The target is a BLUF domain-containing protein from Acinetobacter.

Target sequence: MLIQLCYASTRKDHQELLQDLSDILTTAVRFNRLHNINGVLYYAHNSFFQCLEGEKEVVEQLFEGIKKDKRHQDIILLSKKEIPNIQFSDWSMKYVQSNKGVDLFFKAKNYEYFQPTKLNETQIVEFIQHLLDAEEVTLKKVSEDAEVFNSSPKGYKRGYISYI

Starting binder: MKTFKAKNAKLILIYDEEENEVYITIKSKKGQTLKIPGPADDGSTYSIALQLIALFVAEYVGVDYGVPNRPLSAEEFEEELKDMFEYLDQ

Predicted complex (target, then binder):
Amino acid sequence: MLIQLCYASTRKDHQELLQDLSDILTTAVRFNRLHNINGVLYYAHNSFFQCLEGEKEVVEQLFEGIKKDKRHQDIILLSKKEIPNIQFSDWSMKYVQSNKGVDLFFKAKNYEYFQPTKLNETQIVEFIQHLLDAEEVTLKKVSEDAEVFNSSPKGYKRGYISYI
Amino acid sequence: MKTFKAKNAKLILIYDEEENEVYITIKSKKGQTLKIPGPADDGSTYSIALQLIALFVAEYVGVDYGVPNRPLSAEEFEEELKDMFEYLDQ
């Protein structure tokens, strides 16, 4: 039985942000590949949103392991439901950087910024689809201010198409 | 061991090997370092690595560089790195 499990958490300061992201993401890809799990991760404003898809027992066991991970705190289960098909089928883990599209998504719902714990079930479905559709990466540094950047390049290869 | 170097941005990217695993290590000349375990033969791994390298460049070199957010082959990943480091070498 396939399930989709989504949770939010906050980053516990452990080391430099980029190294934490590297360790979290590469660990997730390795585990997910071995266990036929697919997913997406978004990080902004010291908070993570993660969606995990796969066999129920495997996904639930992974989530129990995540709750013990020193790099996460304040873990909140947002949604767990049976799904007919994997949505992130091309991704052992899709990483979506902080971006203006997500900020606009939350502002359209009368939230000032990325606050996934405020979303209802319908809005979680919409947010998951928004993340699945993200085709371009924000170019600006990931800072403690979590600046949201347009993913369009500045000052280089303007003709390069990064939406593929 | 494969190395990409941008002299003008004072940035060195090194493929490295420890304990039978390949790591991508990126270092600035100011000593900032990011170590990315990889690559697995998995498009997610290459996409993640490319995004993290672009973020490192933005944070510590101050240059914005756009990268795709799609699964990548090893060949596509290396081509993107080549283009990025040639740009940084301007």

All structures and binding outcomes here are computed predictions, untested by experiment.

## Mutant 1: position 52

For this binder, L to F at position 52 is predicted to hinder binding severely. L52, in the first helix, rests against the target's S22, and the ring also reaches L18, L21 and L25. However, the binder's K35 loses its backbone hydrogen bond to target S22, and its Q51 stops packing against target Y95. The ring may be too bulky to fit without disturbing its neighbours.

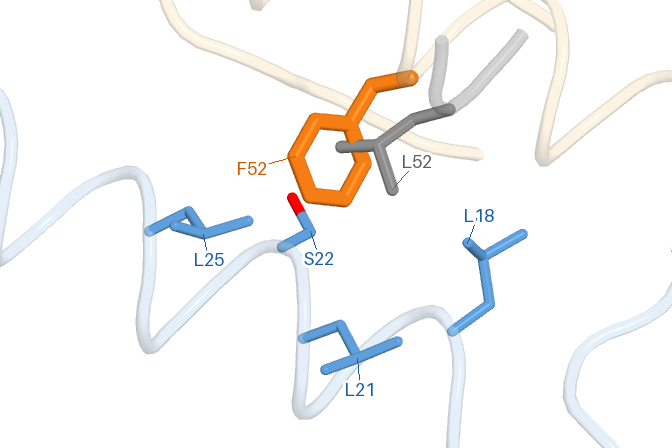
L to F at position 52, with the old side chain gray, the new one orange, and target L18, L21, S22 and L25 blue. Only one of the repeated predictions is pictured each time, with dashes for its possible hydrogen bonds; the text goes by what most predictions agree on, which may be fewer bonds.

## Mutant 2: position 56

Predicted binding strength for the mutant with F to I at position 56 is far lower than for the parent. F56, a helical turn further on, covers the target's L18, which the shorter isoleucine only grazes. The binder shifts, its L34 leaves target L18 and Q19, and its K35 loses the backbone bond to Q19. The ring's reach probably holds this hydrophobic cluster together.

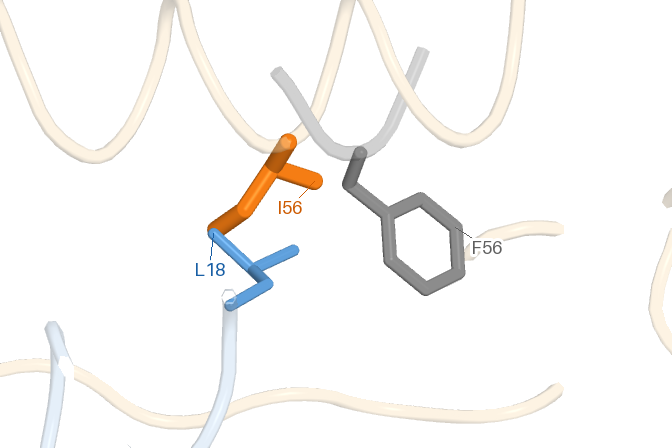
F to I at position 56, beside target L18.

## Mutant 3: position 34

According to the prediction, L to W at position 34 makes the binder worse at holding the target. L34, on the fourth strand, sits against the target's L18 and Q19, whereas tryptophan only skims Q19 and S22. The binder moves, and its K35 loses the backbone bonds to both, suggesting that the large ring keeps the strand from settling against the target's helix.

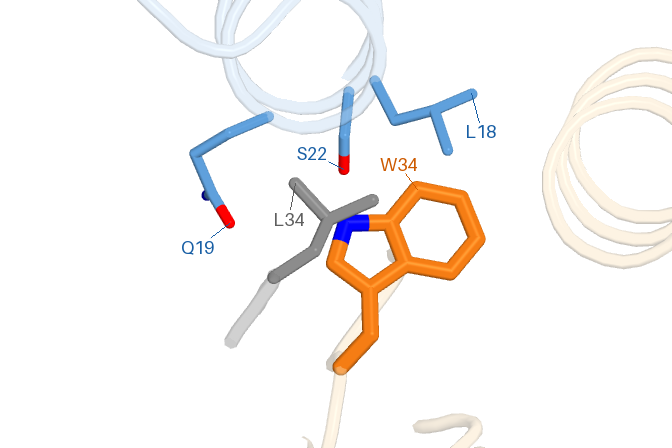
L to W at position 34, with target L18, Q19 and S22.

## Mutant 4: positions 55 and 64

Together, L to Q at position 55 and D to E at position 64 are predicted to help binding. In the first helix, L55 packs against the target's L18, Y95 and Q97; glutamine keeps the L18 contact and hydrogen-bonds to Y95. In a loop, D64 lies against target L139 and K140, while glutamate finds no stable partner. An amide may suit this partly polar spot, but neither change is tested alone. This mutant becomes the parent.

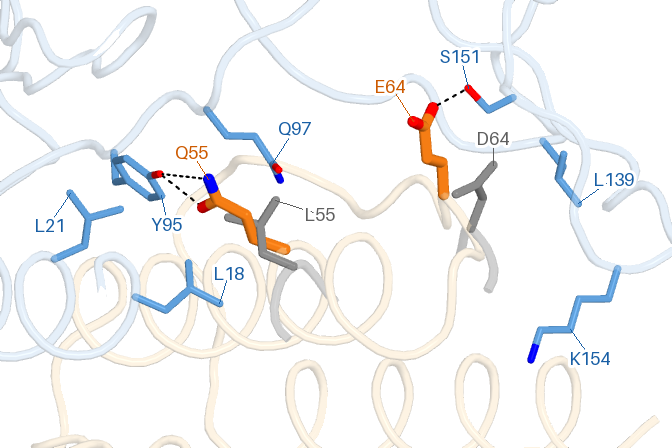
L to Q at position 55 and D to E at position 64, with target residues including L18, Y95, Q97 and L139.

## Mutant 5: position 90

Computed binding strength with Q to K at position 90 is about level with the parent's. The binder's last residue only brushes target Y156 as glutamine and makes no lasting contact as lysine, so little seems to depend on it. The parent is kept.

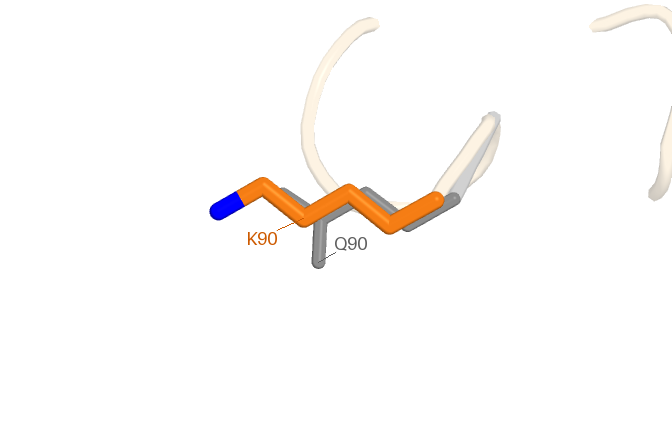
Q to K at position 90, with no target residue close enough to draw.

## Mutant 6: position 48

The prediction is that I to E at position 48 makes the binder much worse at holding the target. I48, in the first helix, packs against the target's L25 and M93. Glutamate trades this for a hydrogen bond to the M93 backbone, while the binder shifts and its S44 loses its own bond there. Putting a charge on a hydrophobic patch is the likely cost.

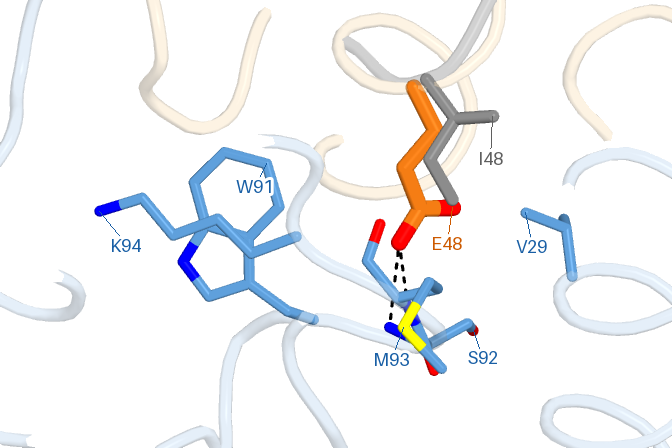
I to E at position 48, with target V29, W91, S92, M93 and K94.

## Mutant 7: position 34

Here, L to Y at position 34 is expected to hinder binding greatly. Tyrosine abandons the target's L18 and Q19 to pack against and hydrogen-bond with E16. The binder shifts, losing the K35 backbone bonds to target Q19 and S22 and the Q55 bond to target Y95. As with tryptophan, a ring seems to displace the strand.

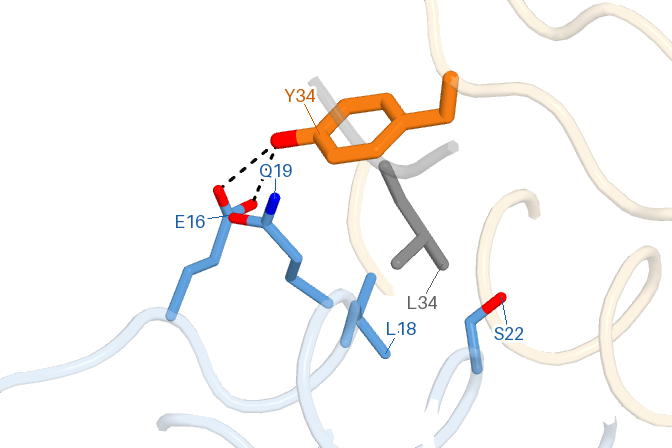
L to Y at position 34, with target E16, L18, Q19 and S22.

## Mutant 8: positions 52 and 56

With L to F at position 52 and F to Y at position 56, modelled binding strength is lower than the parent's. F52 spreads from the target's S22 onto L18, L21, L25 and Y95, and Y56 preserves the contact with L18. The binder shifts, and its K35 loses the backbone bonds to target Q19 and S22. This resembles the earlier F52 mutant, though the tyrosine's share is unknown.

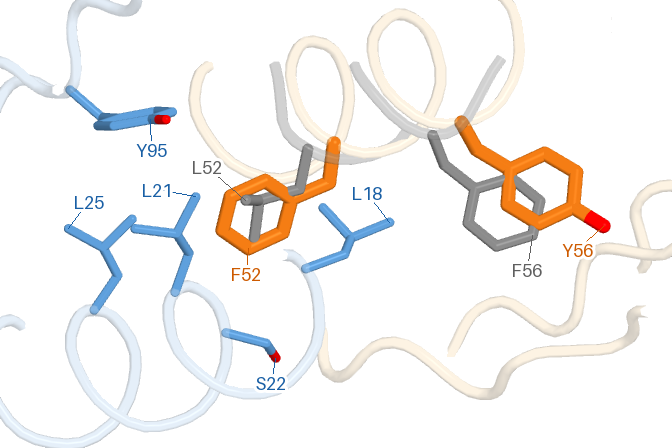
L to F at position 52 and F to Y at position 56, with target L18, L21, S22, L25 and Y95.

## Mutant 9: position 67

According to the prediction, V to E at position 67 leaves the binder far less able to hold the target. This loop valine has only a glancing contact with target E136, while glutamate lies against V96 and L139. The binder moves, and its N69 loses a hydrogen bond to the target's Y95 backbone. A carboxylate probably fits poorly against these nonpolar side chains.

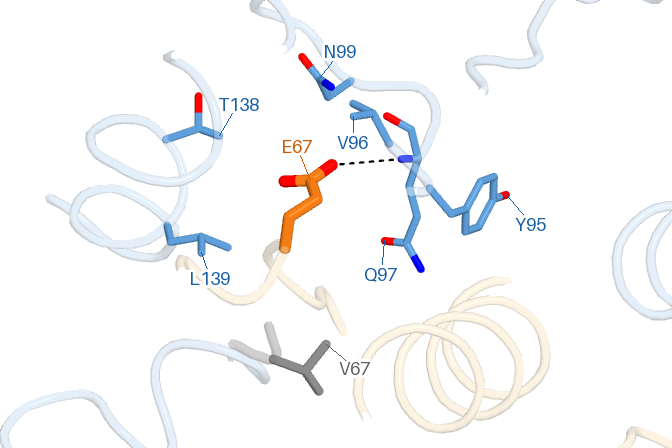
V to E at position 67, with target residues including Y95, V96 and L139.

## Mutant 10: position 34

For this binder, L to T at position 34 is predicted to hinder binding sharply. The small, polar threonine loses the target's L18 and scarcely reaches Q19. The bonds from binder K35 to target Q19 and from binder Q55 to target Y95 also go. With both larger and smaller residues faring worse, the site appears to need leucine's size and shape.

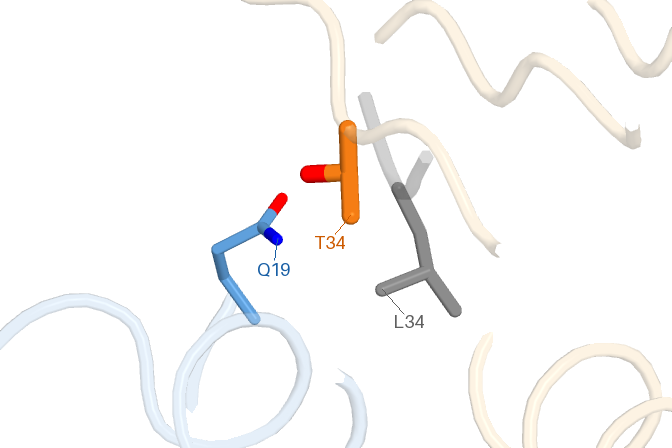
L to T at position 34, beside target Q19.

## Mutant 11: position 48

Predicted binding strength for I to L at position 48 falls below the parent's. Leucine keeps the target's L25 but exchanges M93 for V29, and the binder shifts. The drop is milder than with glutamate, which suggests that hydrophobicity matters here and that isoleucine's branching adds a better fit against M93.

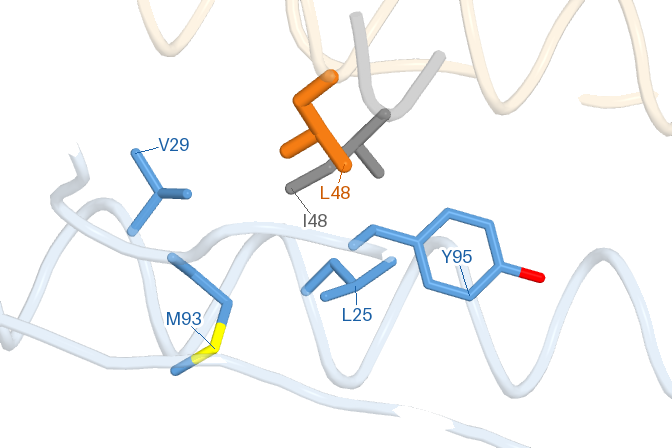
I to L at position 48, with target L25, V29, M93 and Y95.

## Mutant 12: positions 69 and 87

In the model, N to A at position 69 with Y to F at position 87 makes the binder worse at holding the target. Alanine rests against target E135 and E136 but cannot make the loop asparagine's hydrogen bond to the Y95 backbone. In the second helix, Y87 packs against target Y156 and R158, and phenylalanine keeps neither contact. Binder S44 also loses its bond to target M93. Either change could be responsible.

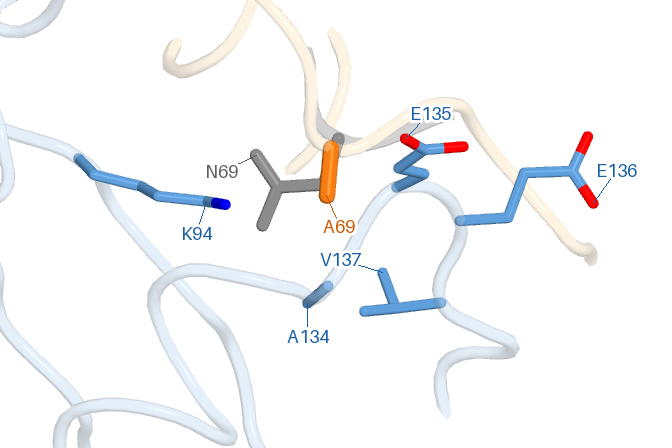
N to A at position 69, with target K94, A134, E135, E136 and V137.

## Mutant 13: position 70

Changing R to N at position 70 is predicted to be roughly binding-neutral. This loop arginine only skims the target's W91, E135 and T138, and asparagine only W91. The binder shifts and forms backbone hydrogen bonds involving target R30, R33 and Q97, with no clear net benefit. The parent stays.

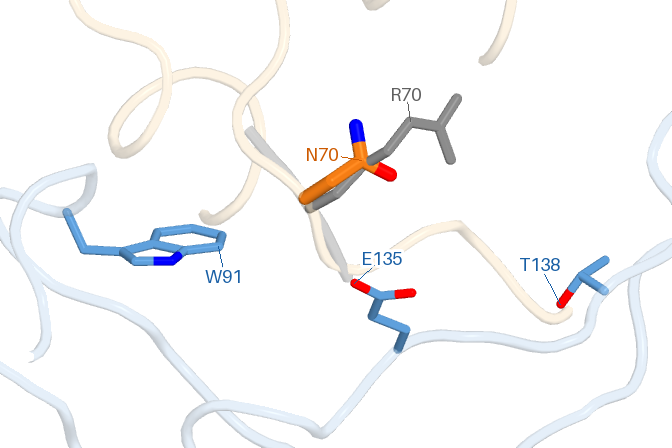
R to N at position 70, with target W91, E135 and T138.

## Mutant 14: position 10

Computed binding strength for K to E at position 10 is higher than for the parent. Neither residue, on the second strand, has a steady target contact, so direct contacts do not explain the gain. The binder shifts: its P37 swaps packing on target T26 for a backbone hydrogen bond, and its P39 settles against target V29 and R30. The charge reversal may act indirectly. This mutant becomes the parent.

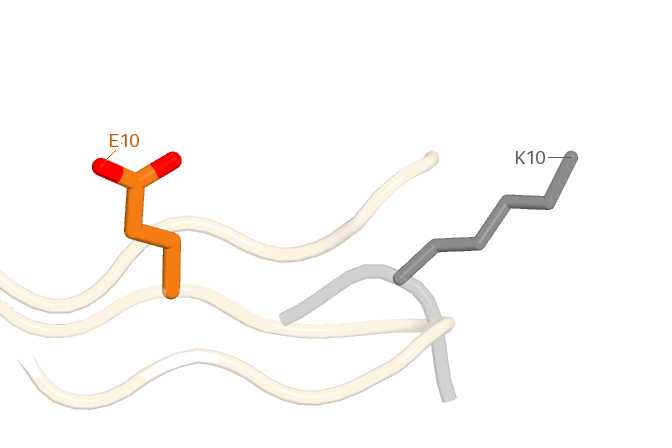
K to E at position 10, with no target residue close enough to draw.

## Mutant 15: position 65

According to the prediction, Y to H at position 65 makes the binder no better or worse at holding the target. Neither ring engages the target consistently from this loop position, which probably explains the tolerance. The parent is kept.

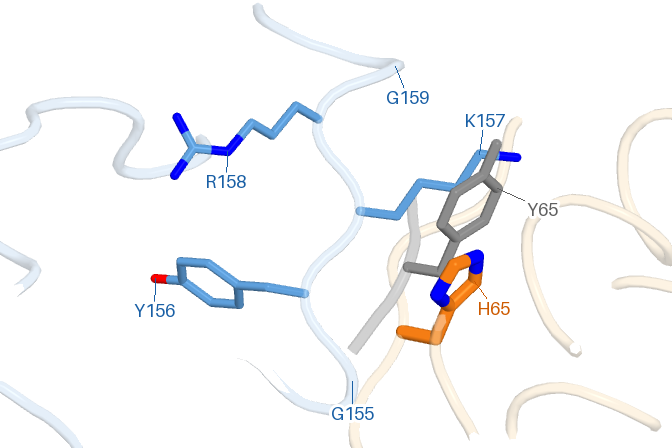
Y to H at position 65, with target G155, Y156, K157, R158 and G159.

## The resulting design

The best design is mutant 14, carrying K to E at position 10, L to Q at position 55 and D to E at position 64. It is predicted to bind far better than the starting binder, with a confidently modelled interface.

Final binder: MKTFKAKNAELILIYDEEENEVYITIKSKKGQTLKIPGPADDGSTYSIALQLIAQFVAEYVGVEYGVPNRPLSAEEFEEELKDMFEYLDQ

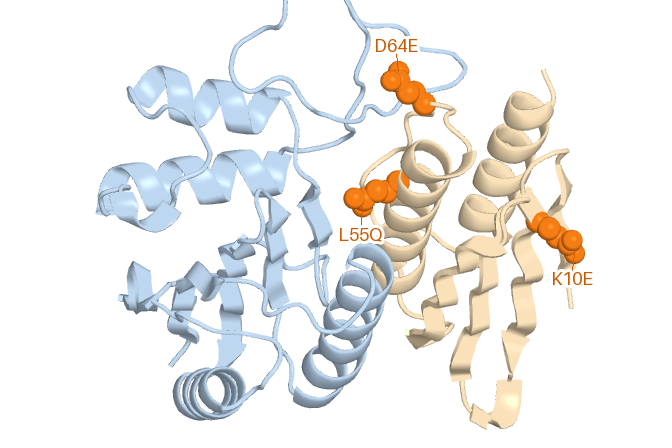
The final complex, with the target pale blue, the binder pale orange and the changed side chains as orange spheres.

## What the target wants

The predictions favor closely fitted hydrophobic side chains along the target's helix: binder L34 and F56 on L18, L52 on L21 and S22, and I48 between L25 and M93. They also favor keeping the binder's K35 backbone bonded to target Q19 and S22, since every mutant that loses either bond fares worse.

Along the target's strand, the favored residues are polar. Binder S44 bonds to the S92 and M93 backbone, Q51 and N69 to the Y95 backbone, and Q55 to Y95 and Q97. Acidic residues meet the target's arginines, with binder E21 at R30 and D41 and D42 at R33, though these are never varied. Glutamate is preferred to lysine at binder position 10, while 65, 70 and 90 tolerate the changes tried.

The predictions argue against rings at binder positions 34 and 52, smaller β-branched residues at 34 and 56, leucine at 48, and glutamate at 48 or 67. Extra contacts from one side chain count for little when the surrounding hydrogen bonds are lost.